Side-chain replacements in a nanobody against a Pseudonocardiaceae zinc-finger protein

The surface covered by the nanobody was a group of beta strands and adjoining loops on a zinc-finger domain-containing protein from Pseudonocardiaceae. All structures and effects on binding described here came from computation rather than experiment.

Target, possibly one domain of the protein: MKPEDIAETAWTRYRWRKVNTVHDQATECAGEVRHHTYRFYMPDSPRYERCVGLGWCSRCRRWQATMVHVPRAVDLPDPLAGLDPDQRDRLRRSEYALVRHLDRVDRRNAKP

Starting nanobody: EVQLVESGGGLVQAGGSLRLSCVASGILLGDYLLAWYRQPPGNERDWVATIVGDTTYYADSVKGRFTVSRDNAKNTLYLQMNSLEPEDTATYYCWDNHRFIWGQGTLVTVSS

Co-folded model of the target and the binder:
Amino acid sequence: MKPEDIAETAWTRYRWRKVNTVHDQATECAGEVRHHTYRFYMPDSPRYERCVGLGWCSRCRRWQATMVHVPRAVDLPDPLAGLDPDQRDRLRRSEYALVRHLDRVDRRNAKP
Amino acid sequence: EVQLVESGGGLVQAGGSLRLSCVASGILLGDYLLAWYRQPPGNERDWVATIVGDTTYYADSVKGRFTVSRDNAKNTLYLQMNSLEPEDTATYYCWDNHRFIWGQGTLVTVSS
Repeated sequence: MKPEDIAETAWTRYRWRKVNTVHDQATECAGEVRHHTYRFYMPDSPRYERCVGLGWCSRCRRWQATMVHVPRAVDLPDPLAGLDPDQRDRLRRSEYALVRHLDRVDRRNAKP
Repeated sequence: EVQLVESGGGLVQAGGSLRLSCVASGILLGDYLLAWYRQPPGNERDWVATIVGDTTYYADSVKGRFTVSRDNAKNTLYLQMNSLEPEDTATYYCWDNHRFIWGQGTLVTVSS
């Protein structure tokens, strides 16, 4: 067992929670809602414009997913560009894993 | 506080018209992707119309009858609905993709 397994146990206590709305009227959190909208289907799919909108807050660890219609002509960044195929496949199959990944990337990019 | 507030819903006879408003507070709508969705009773939320900059997009079921527009001076997104049909009965929601927020909804009931 690696020391990281102890850290994972501590992180389990603060698990990410899927909710309908990250910060609703009852939410007592001053954190910022971060978000990413991405194309789930291939460009030749008739469903290409059905996108996934992910919202989350790093402080309260709440997250949501919703269908967002994004017209074909609107360019969206690919959040998984630069990941190997196995990582990409794993993240596409789990919105939870994707939220955690995007949160880590977003926090890393915000460092001075 | 950042909010989107829809208004203008109500009861209308088939063939009639309504104009919905979505007023933003705490943010500027700007030229970002803004959209209208609707949720018919007992059904999923469906996409209705989108505006990005000056370009508009419509679901096939509303093309030619509905017009989306934005007035940045009033910080308001509009949906002009003409030739209303009973199948247009739904709670209508506005969506700001940049801020990742929904409005609370306004109910439209179209009676035959």

Residues were numbered sequentially along each chain, not by an antibody scheme. Each variant was compared with the parent sequence, meaning the best design up to that point.

1. H98R and F100I changed the binder's CDR3 loop. His98 had made a backbone hydrogen bond to target His35, while Phe100 lay against target His35, Gly53, Leu54, Gly55, Gln64 and Thr66. The predicted effect on binding was strongly unfavorable, and no reliable complex emerged. Isoleucine may have covered this glycine-rich strand surface less well than a flat ring, but either replacement could have been responsible.

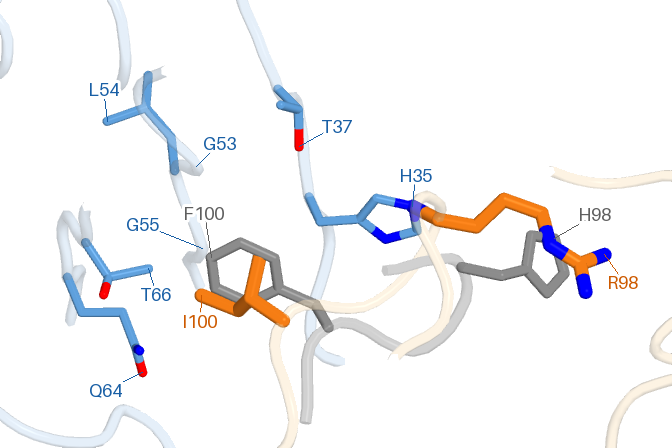
H98R and F100I near target His35, Gly53, Leu54, Gly55 and Gln64, with old side chains gray, new ones orange and target residues blue. In every panel, a dashed line is a polar contact in that particular model; the text counts only contacts that most of the models share.

2. R99H replaced a CDR3 arginine that only grazed target His35. In the model, this form performed on a par with the parent sequence and was not kept. The histidine made no lasting target contact, suggesting that the arginine had contributed little.

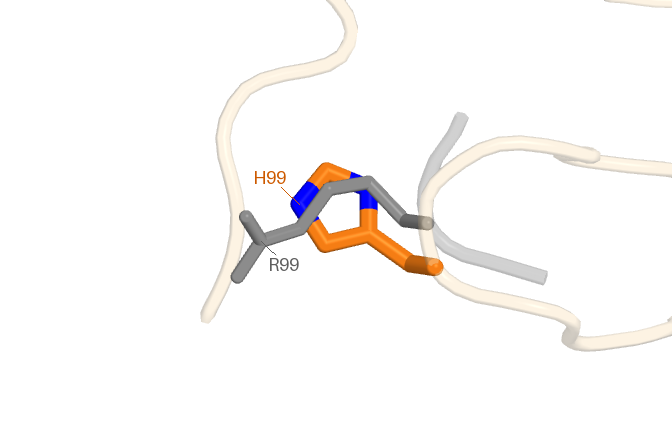
R99H, with no target residue close enough to be drawn.

3. H98D altered the CDR3 histidine whose backbone hydrogen bond reached target His35. The variant was predicted to bind far less favorably than the parent sequence, and its placement was uncertain. That bond alone did not explain the result, since aspartate has the same backbone. Histidine may have supported the loop's shape, or a charged side chain may have been poorly tolerated.

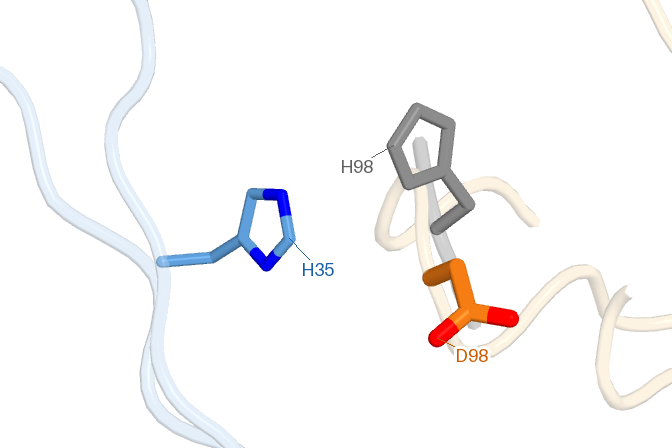
H98D beside target His35.

4. Y57K replaced a CDR2 tyrosine resting on target Pro71, and N97Q lengthened a CDR3 asparagine that brushed target His35, Thr37 and Val68. The computed effect on binding was strongly favorable, and this variant became the parent sequence. Lys57 formed a salt bridge with target Glu49 and lay against His69 and Pro71. Gln97 rested on target Thr37 and hydrogen-bonded to it. A complementary charge and a longer-reaching amide were both plausible contributors, though their shares could not be separated.

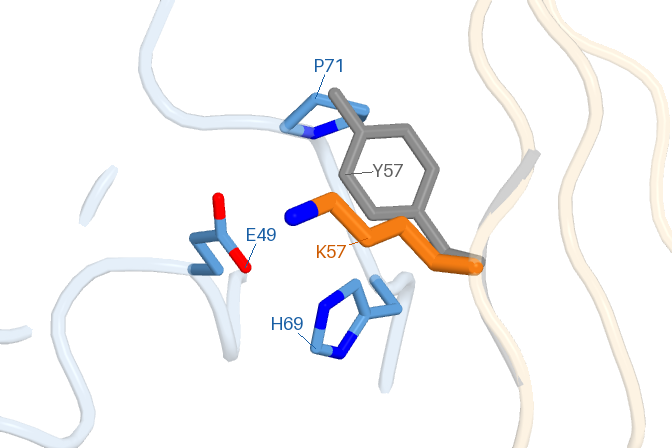
Y57K near target Glu49, His69 and Pro71, with the old binder laid onto the new pose.

5. T50Q and T55K enlarged CDR2 side chains. In the parent sequence, Thr50 hydrogen-bonded to the backbone of target His69, and Thr55 touched target Pro71. This form was predicted to perform far worse, with no dependable binding position. The longer residues may have crowded the target, although neither was tested alone.

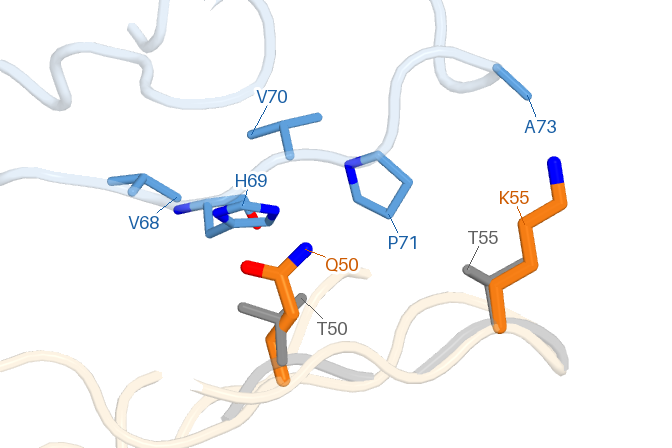
T50Q and T55K near target His69, Val70 and Pro71, with the variant laid onto the earlier design's pose.

6. G30F replaced a CDR1 glycine with no persistent target contact, and V52L extended a CDR2 valine nestled against target Pro71 and Val74. The modelled variant bound less favorably than the parent sequence. Phe30 found no steady partner, and Leu52 only skimmed Val74. New contacts from binder Leu33 to target Pro71 and binder Tyr37 to target Val68 apparently did not compensate. Valine may have fitted better, but an indirect cost from Phe30 remained possible.

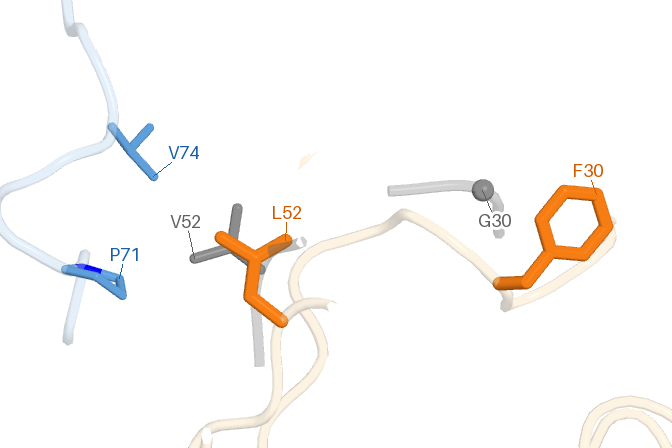
G30F and V52L, with target Pro71 and Val74.

7. Q97Y put an aromatic ring in place of the CDR3 glutamine hydrogen-bonded to target Thr37. The predicted effect on binding was strongly unfavorable. Tyr97 touched target His35 and Thr37 and made a backbone hydrogen bond to His35, but the bond to Thr37 was gone. A flexible amide seemed to suit this site better than a bulky ring.

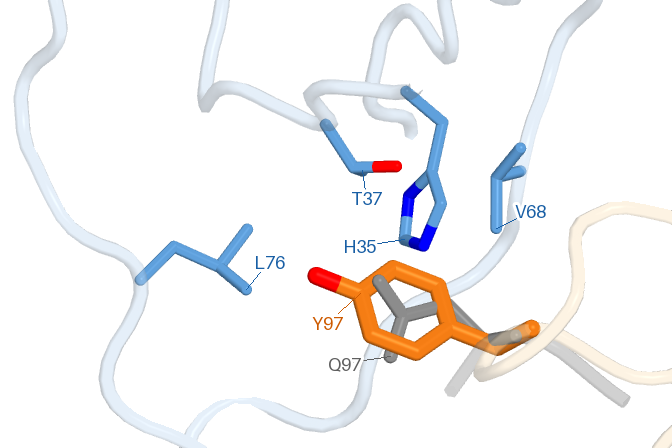
Q97Y near target His35, Thr37 and Val68.

8. W95F and F100L shrank aromatic residues in CDR3. Trp95 had rested on target Val68, and Phe100 on target His35, Gly53, Leu54, Gly55 and Gln64. Against the target, this form was computed to perform far worse than the parent sequence, and it could not be placed reliably. Both replacements preserved hydrophobicity, so ring size or shape probably mattered at one or both positions.

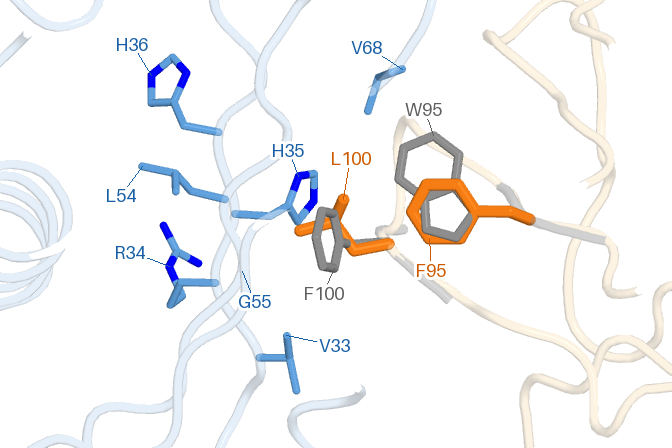
W95F and F100L near target His35, Leu54, Gly55 and Val68, with the variant laid onto the earlier design's pose.

9. L33Q introduced an amide where a CDR1 leucine met target Val70. The variant was expected to bind far less favorably than the parent sequence, and no well-defined complex formed. Burying a polar group against valine, which has no side-chain group to hydrogen-bond with it, was a likely cost.

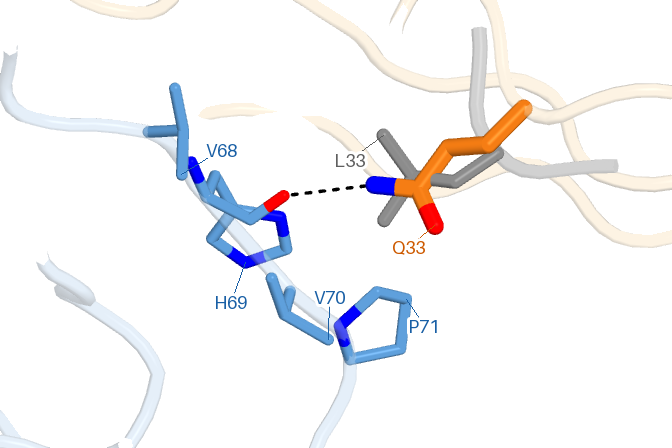
L33Q near target Val68, His69, Val70 and Pro71.

10. W95L removed the CDR3 ring lying on target Val68, and R99P replaced the arginine at the fringe of target His35. The modelled effect on binding was strongly unfavorable, leaving the nanobody's position unresolved. Histidine had been tolerated at position 99, but proline also restricts the backbone. Either that constraint or the loss of tryptophan's broad surface could have caused the decline.

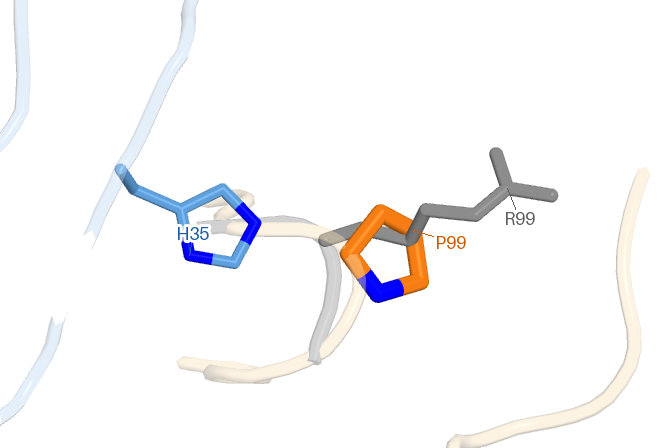
R99P beside target His35, with the variant laid onto the earlier design's pose.

11. T55S removed a methyl group from the CDR2 threonine touching target Pro71. This form was predicted to perform better than the parent sequence and took its place. Ser55 kept the Pro71 contact. In the binder's framework, Tyr37 gained a hydrogen bond to target Thr66, Trp47 met target Val68, and Trp102 met target Thr21. Binder Lys57 lost touch with target His69. The smaller side chain may have let the whole nanobody settle a little differently.

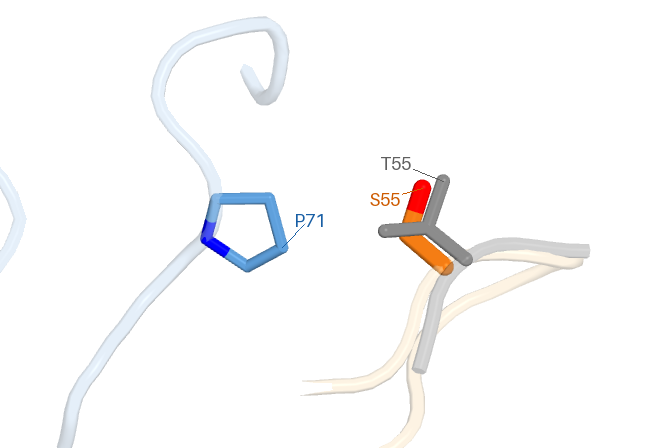
T55S beside target Pro71.

12. K57Y restored tyrosine in place of the CDR2 lysine that paired with target Glu49 and touched Pro71. Q97H replaced the CDR3 glutamine bonded to target Thr37. In the modelled complex, the variant bound less favorably than the parent sequence. Tyr57 retained only the Pro71 contact, whereas His97 kept a hydrogen bond to Thr37 and added a backbone bond to target His35.

The nanobody also shifted. Its Tyr37 traded hydrogen bonds with target Thr66 and the Met67 backbone for one with the His69 backbone, its Arg45 lost a bond to the target Asn20 backbone, and its Thr50 met Pro71. The missing salt bridge was a plausible cause, but it was not isolated.

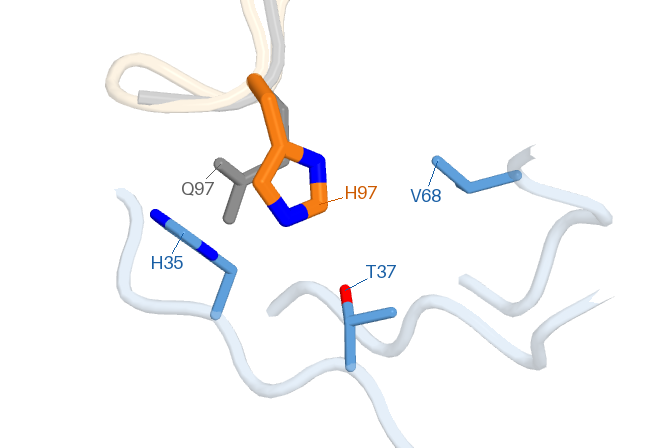
Q97H near target His35, Thr37 and Val68.

13. T50D and S55G changed the CDR2 residues that, respectively, hydrogen-bonded to the target His69 backbone and touched target Pro71. The computed effect on binding was strongly unfavorable, with no trustworthy placement. Aspartate normally cannot donate a hydrogen bond as a threonine hydroxyl can, while glycine removes a side chain and loosens the loop. Either could have mattered.

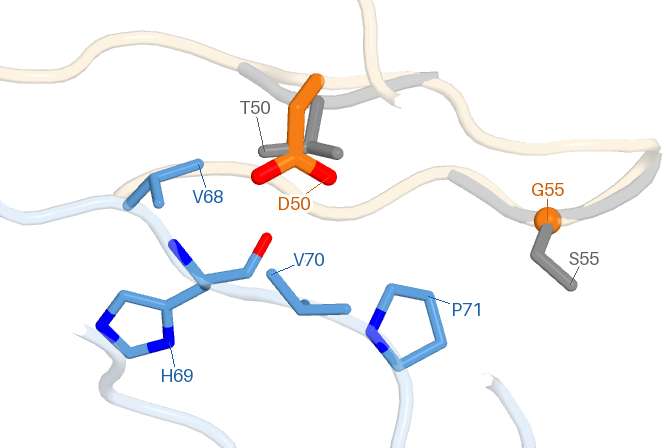
T50D and S55G near target His69, Val70 and Pro71, with the variant laid onto the earlier design's pose.

14. Q97P and R99M replaced the CDR3 glutamine bonded to target Thr37 and the arginine that grazed target His35. This form was predicted to perform far worse than the parent sequence, and no convincing complex emerged. Pro97 was the likelier cause, since it lacked a polar side chain and could distort the loop, though a cost from Met99 was not excluded.

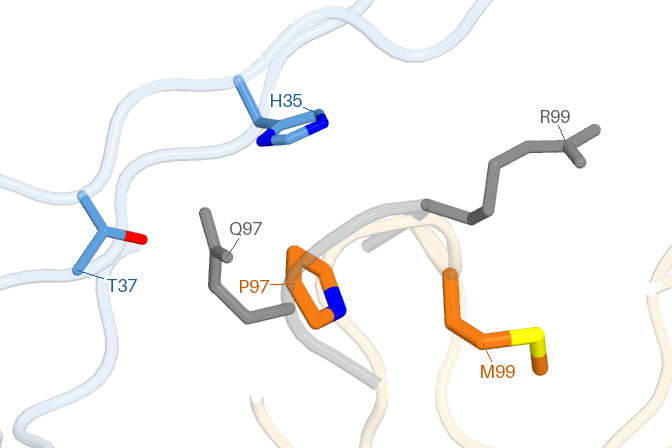
Q97P and R99M near target His35 and Thr37, with the variant laid onto the earlier design's pose.

15. W95Y replaced the CDR3 tryptophan spanning target Thr66 and Val68. The modelled variant bound far less favorably than the parent sequence and had no reliable position. This single replacement showed that an aromatic ring was not sufficient. Tryptophan's larger double ring probably filled the space better, consistent with the earlier variants carrying phenylalanine or leucine here.

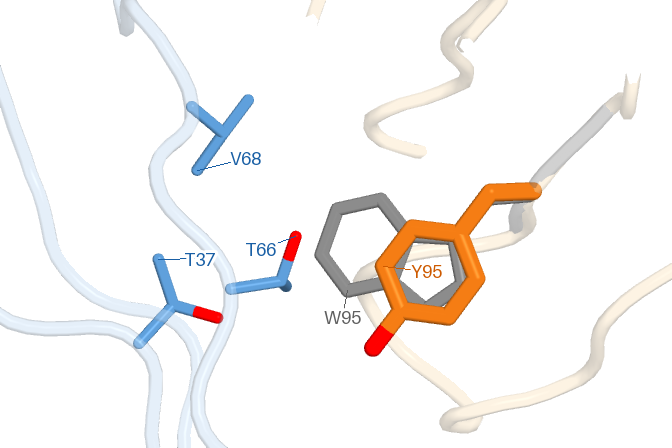
W95Y near target Thr37, Thr66 and Val68, with the variant laid onto the earlier design's pose.

16. T50Y enlarged the CDR2 threonine hydrogen-bonded to the target His69 backbone. The predicted effect on binding was strongly unfavorable, and the complex was poorly defined. Tyrosine retained a hydroxyl but held it much farther out. Together with the glutamine and aspartate variants, this suggested a need for a short, uncharged hydrogen-bonding residue.

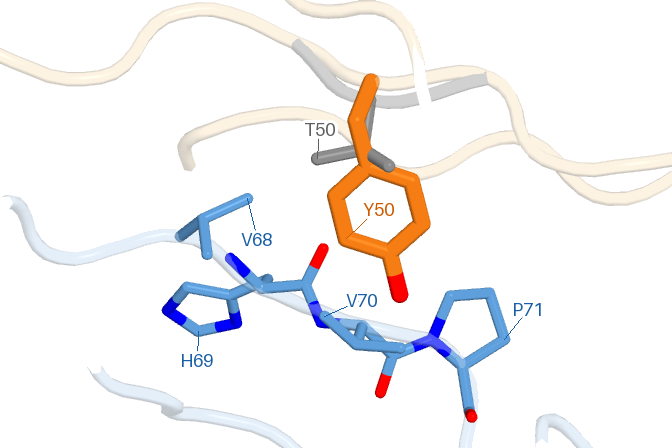
T50Y near target Val68, His69, Val70 and Pro71, with the variant laid onto the earlier design's pose.

The best design overall was variant 11, carrying T55S, Y57K and N97Q. It had a confidently modelled interface and was predicted to bind far better than the starting nanobody.

Final sequence: EVQLVESGGGLVQAGGSLRLSCVASGILLGDYLLAWYRQPPGNERDWVATIVGDSTKYADSVKGRFTVSRDNAKNTLYLQMNSLEPEDTATYYCWDQHRFIWGQGTLVTVSS

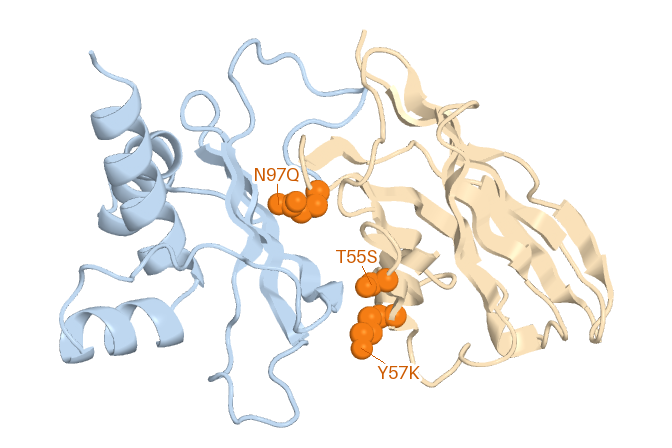
The whole final complex, with the target pale blue, the binder pale orange and side chains that differ from the start as orange spheres.

On the target's strands, the predictions favored broad aromatic surfaces in CDR3: Trp95 over target Thr66 and Val68, and probably Phe100 over Gly53, Leu54 and Gly55, although it was never replaced alone. Beside these, they favored Gln97 reaching target Thr37 and His98 next to target His35. Binder framework residues Tyr37, Arg45, Trp47 and Trp102 extended the interface but were not varied.

Along the target segment from His69 to Val74, the predictions favored a close fit: binder Thr50 bonded to the His69 backbone, hydrophobic Leu33 against Val70, and compact Val52 and Ser55 against Pro71. The preferred designs also paired binder Lys57 with target Glu49. The changes to avoid were smaller rings at binder position 95, bulk at 50 or 97, a polar residue at 33 and aspartate at 98. Proline in CDR3 was also suspect, though it was tried only alongside other replacements.